# Swapping side chains in a minibinder against a Pikeienuella NUDIX hydrolase

The target was a NUDIX hydrolase from Pikeienuella.

Target sequence: MFRRVRLIFARAIAALGPVATRQAGALCWRHGAAGVEILLITTRRSGRWTPPKGGLMKGRTNAECAAIEAWEEAGVRGEVASAALGAYATLKSRKNGGWIKLSVEVYPLRVTEMEPRFPEHGERTLRWFPRAAAAHAVREGALRRMILGFTP

Starting binder: SLDGLRNANGKKVDTFEDYVDYVKEKIKDFLDKHGETLGLNLGNPDDMTPAQLHEASKEIVKAIDEYEAAAAAQ

All structures and outcomes here are predictions from a structural model, and none was measured.

## Round 1: H54R

Versus the starting design, the H54R variant was probably an equally good binder. H54, in the binder's second helix, lay against target I13, L16 and G17 and hydrogen-bonded to the I13 backbone. Arginine, with its long aliphatic stem and donor-rich tip, did the same jobs. The starting design remained the parent.

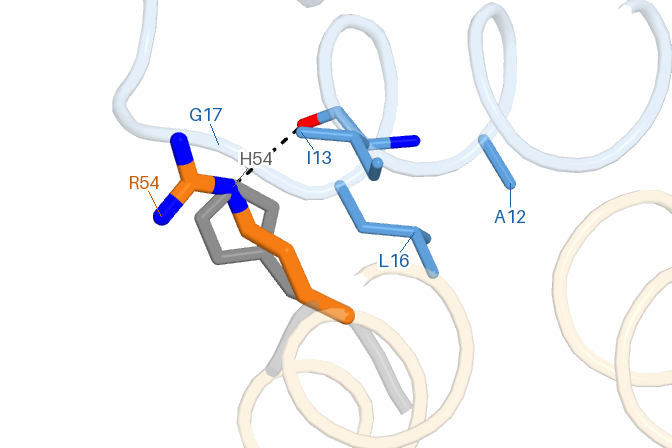
H54R beside target A12, I13, L16 and G17, with the old side chain gray, the new one orange and the target's residues blue. The close-ups each come from a single predicted structure, whose polar contacts are dashed; some don't hold up in repeat predictions, and the text doesn't count them.

## Round 2: E17N and K26V

Introducing E17N and K26V left the predicted affinity about where it was. Both sit in the binder's first helix. E17 had only grazed target E140 and G141, and asparagine found no lasting partner. Valine took over lysine's contacts with target I8 and F9, suggesting that those needed only some hydrocarbon. Neither swap was kept.

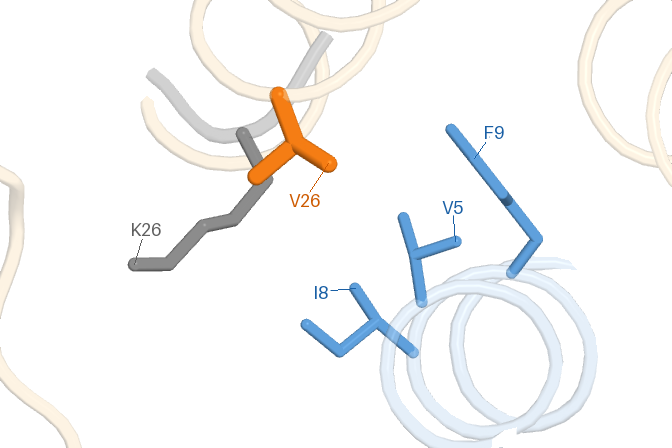
K26V with target V5, I8 and F9.

## Round 3: L2N

Honestly, the L2N mutant looked like a wash in the model. L2, in the binder's N-terminal loop, rested on target L91 and W99. Asparagine kept W99, gave up L91 and made a backbone hydrogen bond with target S93, perhaps an even trade. The parent stayed.

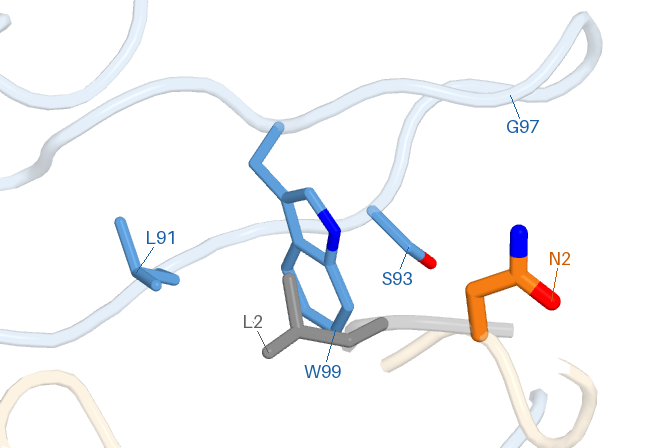
L2N with target L91, S93, G97 and W99.

## Round 4: E17A

The computed outcome of E17A was a complex of about the same stability. Alanine dropped the faint contact with target E140 and G141. As in round 2, the glutamate seemed to contribute little, and the swap was not carried forward.

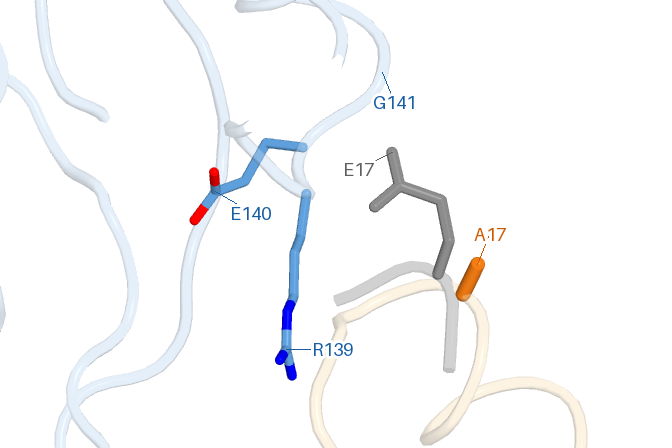
E17A with target R139, E140 and G141.

## Round 5: I60M

After I60M, the expected affinity was about the same. Both hydrophobic side chains reached from the binder's second helix to target F9. Around that ring, binder I64 gained contact while K26 and S57 lost it, which looked like a reshuffle with no net benefit. I60 stayed.

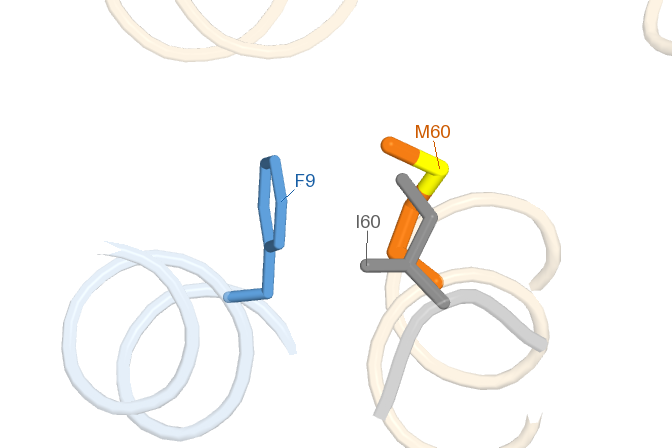
I60M with target F9.

## Round 6: D3E and K58Y

All told, the D3E/K58Y variant was predicted to bind no differently. Binder D3, in the N-terminal loop, had only brushed target R45, S93 and W99, whereas the longer glutamate formed a salt bridge with R45. In the second helix, tyrosine leaned on target I13 as lysine had. The new salt bridge brought the pair no evident gain, and neither swap was kept.

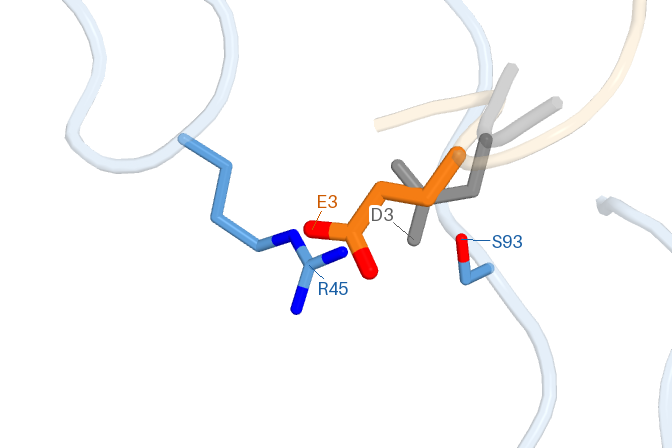
D3E with target R45 and S93.

## Round 7: L2Y and K26E

Versus the parent, the L2Y/K26E variant was probably the stronger binder. Tyrosine kept leucine's contacts with target L91 and W99 and added hydrogen bonds to T90 and the L91 backbone. Next door, binder D3 settled against W99 and hydrogen-bonded to it. E26 touched target I8 and F9 just as lysine had.

A ring carrying a hydroxyl plausibly suits this mix of greasy side chains and polar groups, though this round could not divide the credit between the swaps. The double mutant became the parent.

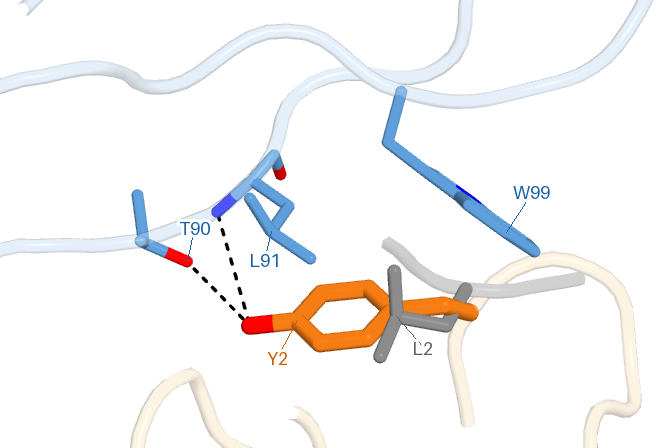
L2Y with target T90, L91 and W99.

## Round 8: D14Q and F16K

Introducing D14Q and F16K lowered the predicted affinity. Binder D14, in the loop before the first helix, had held target R48 and formed a salt bridge with R139. F16, in that helix, had nestled among target L16, A89, L91 and K101. Neither replacement made a stable contact, and binder Y2 lost much of its grip. Removing an acid beside arginines and putting a charge into a largely hydrophobic patch could each have hurt. Both were dropped.

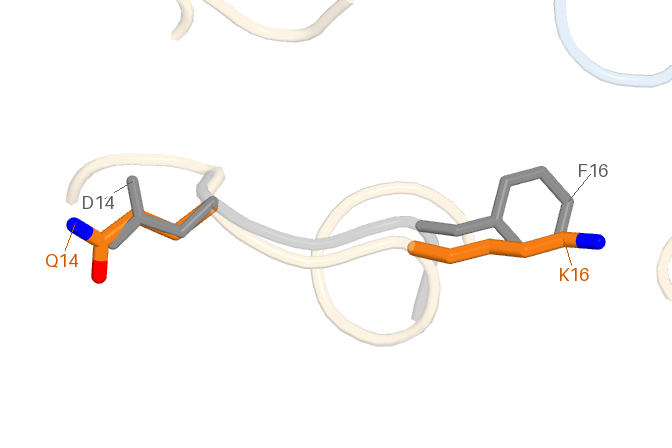
F16K and D14Q, with the old binder laid onto the new pose and no target residues drawn.

## Round 9: Y2Q and H54N

Honestly, the Y2Q/H54N mutant looked like a step backward in the model. Glutamine traded all of tyrosine's contacts for a backbone hydrogen bond with target R48. Asparagine kept the bond to the target I13 backbone but no longer covered I13, L16 and G17. The binder shifted, and its D3 let go of target S93 and W99. Either smaller, polar side chain may have left hydrophobic surface uncovered. The parent stayed.

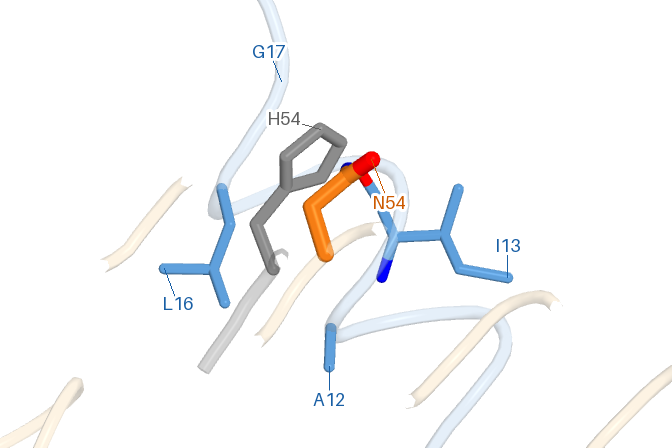
H54N with target A12, I13, L16 and G17.

## Round 10: D3E and I27V

The computed outcome of D3E with I27V was a less stable complex, so neither was kept. In this parent, binder D3 engaged target R45, S93 and W99. Glutamate retained only the R45 salt bridge, and binder Y2 lost its bond to target T90. Valine, in the first helix, still reached target F9.

D3E may have cost more than in round 6 because the aspartate now had hydrogen bonds to lose, but the smaller V27 could also have been responsible.

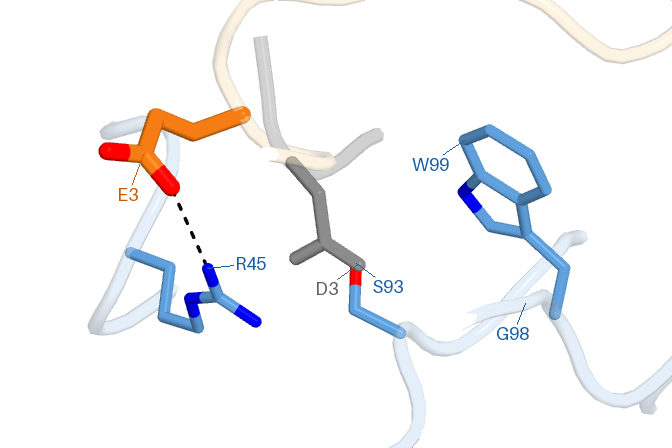
D3E with target R45, S93, G98 and W99.

## Round 11: Y2W and I27V

After Y2W and I27V, the expected affinity was lower. Tryptophan touched target L91 and made a backbone hydrogen bond with S93, but lost tyrosine's hydrogen bonds and its contact with W99. Binder D3 also came off W99, while V27 again met target F9. Aromatic bulk apparently did not replace tyrosine's interactions, although I27V clouded the comparison. Both were discarded.

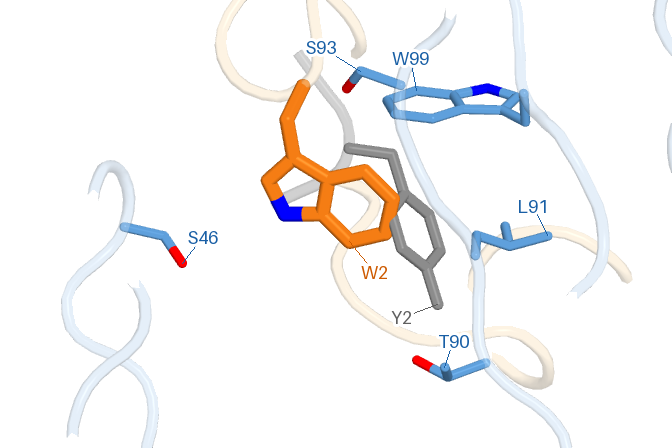
Y2W with target S46, T90, L91, S93 and W99.

## Round 12: D3F

All told, the D3F variant was predicted to bind more weakly. Phenylalanine lay against target L91 and W99, but could not reproduce the salt bridge to R45 or the hydrogen bonds to S93 and W99. Binder Y2 lost its hold on T90 and W99, perhaps because the rings competed for space. D3 stayed.

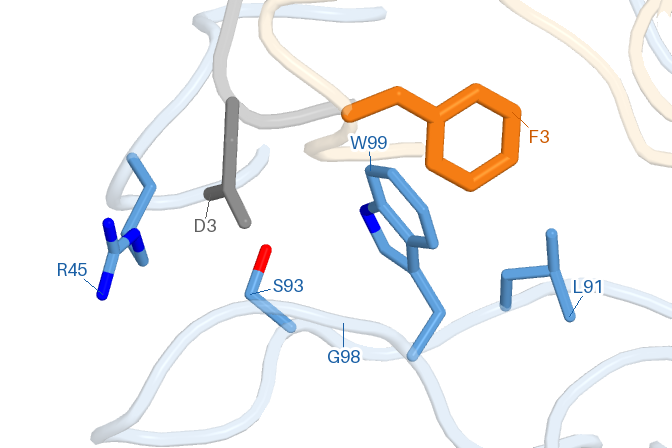
D3F with target R45, L91, S93, G98 and W99.

## Round 13: Y2E and I60A

Versus the parent, the Y2E/I60A variant was probably a much weaker binder. The pose changed, and E2 left tyrosine's site to sit by target G141 and form a salt bridge with R145. Binder D3 lost S93 and W99, while binder R6 and K12 ended up near the like charges of target R139 and R144. Alanine still touched target F9, with less surface to offer. The loop's displacement may explain much of the drop, but neither swap was isolated, and neither was kept.

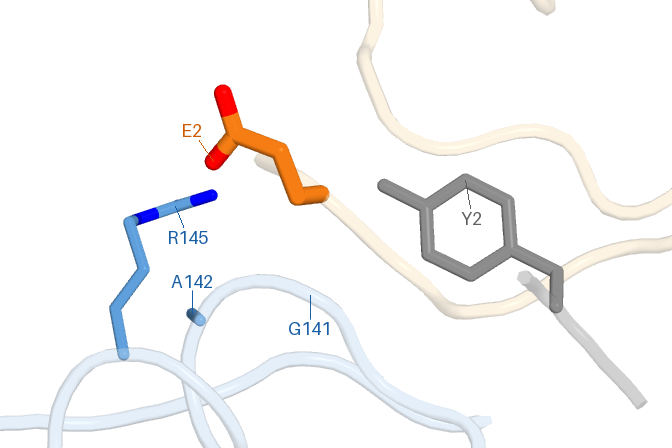
Y2E with target G141, A142 and R145, the old binder laid onto the new pose.

## Round 14: Y19L

Introducing Y19L reduced the predicted affinity. From the binder's first helix, Y19 bridged the target's helix (A12, A15, L16) and its strands (L91, W99), and hydrogen-bonded to the A12 backbone. Leucine kept most of that packing but lost A12 entirely, and binder Y2 loosened too. Tyrosine's reach and hydroxyl seemed to matter, so it stayed.

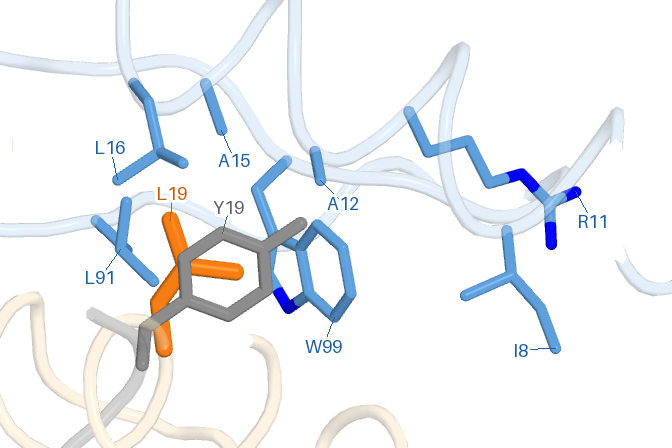
Y19L with target I8, R11, A12, A15, L16, L91 and W99.

## Round 15: F16M

Honestly, the F16M mutant looked like a setback in the model. Methionine retained target L91 and K101 but lost L16 and A89, and binder Y2 and D3 gave up their bonds to target T90 and S93. A flexible chain presumably filled this site less well than a flat ring. F16 stayed.

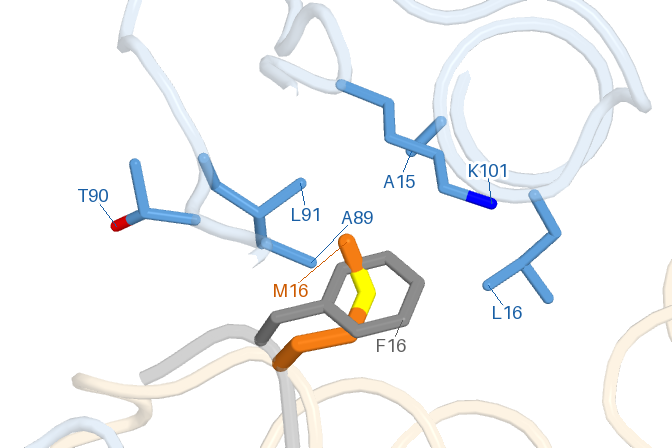
F16M with target A15, L16, A89, T90, L91 and K101.

## Round 16: Y2L

The computed outcome of Y2L was a destabilized complex. Leucine still touched target L91 and W99, but the hydrogen bonds to T90 and the L91 backbone vanished, and binder D3 came away from W99. Because E26 remained, this reversal isolated position 2 and showed that tyrosine itself contributed in the model. It was retained.

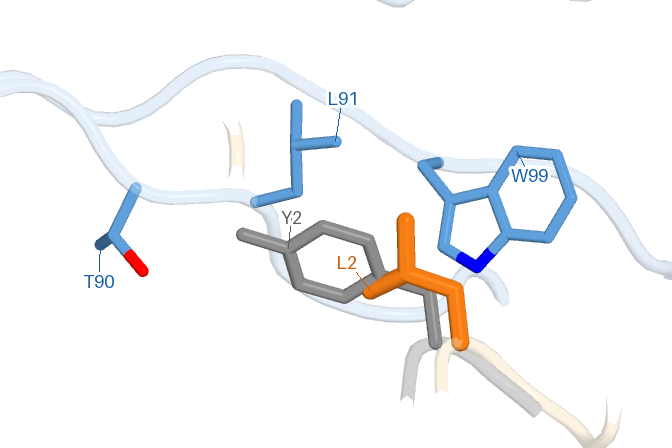
Y2L with target T90, L91 and W99.

## Round 17: H34I and S57K

After H34I and S57K, the expected affinity was far lower. Binder H34, in the first helix, had touched target F2, and S57, in the second, had sat against target F9. The variant could not be placed reliably on the target, so its contacts offered no explanation. A long, charged lysine crowding F9 was one possibility, but H34I could not be ruled out. The parent stayed.

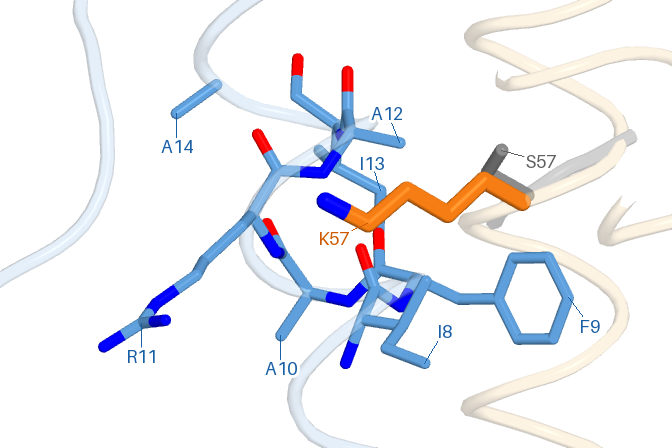
S57K with target I8 through A14, the variant laid onto the earlier design's pose.

## Round 18: H54R

All told, this H54R variant was predicted to bind more strongly, and it became the parent. Arginine kept histidine's packing against target I13, L16 and G17 and the bond to the I13 backbone, though not the bond to G17. Binder Y22 gained contact with target I8, while binder V61 lost I13. These changes did not clearly explain the gain. The same swap was neutral in round 1, so its benefit may depend on the Y2/E26 background.

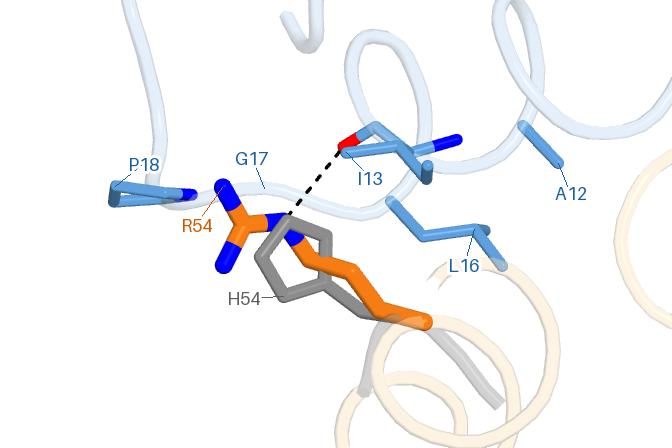
H54R with target A12, I13, L16, G17 and P18.

## Round 19: F16Y and V61L

Versus the parent, the F16Y/V61L variant was probably the weaker binder. Tyrosine kept all of phenylalanine's partners without gaining a hydrogen bond. Leucine, in the second helix, added target A10 to valine's R6 and F9. Elsewhere, binder D3 lost its bonds to target S93 and W99. An unsatisfied hydroxyl or extra bulk might have disturbed the fit, but the cause remained unclear. Neither swap was kept.

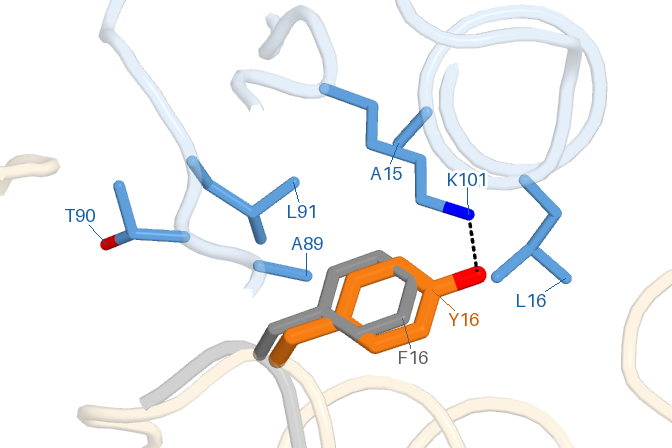
F16Y with target A15, L16, A89, T90, L91 and K101.

## What this target wants from a binder

The best design came from round 18 and carried L2Y, K26E and H54R. It was predicted to bind far better than the starting design, with a confidently modelled interface.

Final binder: SYDGLRNANGKKVDTFEDYVDYVKEEIKDFLDKHGETLGLNLGNPDDMTPAQLREASKEIVKAIDEYEAAAAAQ

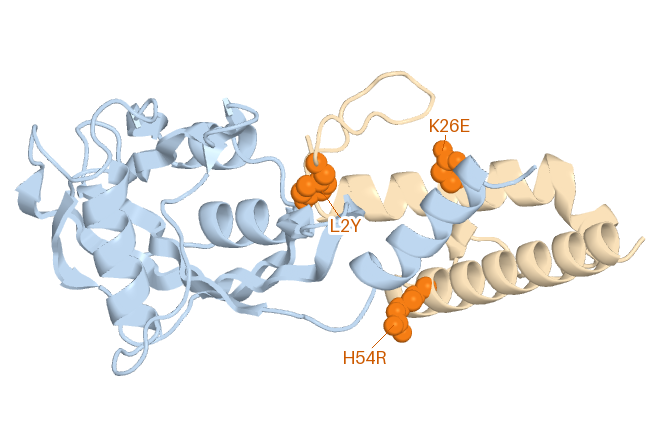
The final complex, with the target pale blue, the binder pale orange and the side chains that differ from the start as orange spheres.

Around target T90, L91 and W99, the predictions favor tyrosine at binder position 2, supplying both packing and hydrogen bonds. Beside it they favor D3, a short acid that engaged target R45, S93 and W99. Between the target's strands and its N-terminal helix, they favor phenylalanine at binder position 16 and tyrosine at 19. Hydrophobicity alone did not suffice at any of these positions.

Along that target helix, the predictions favor a largely hydrophobic cover. Binder I27, F30, S57, I60 and V61 surrounded target F9, while F30, H34, I64, Y67 and E68 met target F2. Binder D65 paired with target R6, and R54 lay over I13, L16 and G17 while bonding to the backbone. Most of these were never changed alone, so their roles rest on the modelled contacts. Binder positions 17 and 26 seemed tolerant, and 60 accepted methionine.

The predictions argue against losing the rings at binder positions 2, 16 and 19 or putting an aromatic at 3. More tentatively, since the evidence came from paired swaps, they disfavor charges at 2 and 16, lysine at 57, smaller side chains at 27 and 60, and removing the acid at 14.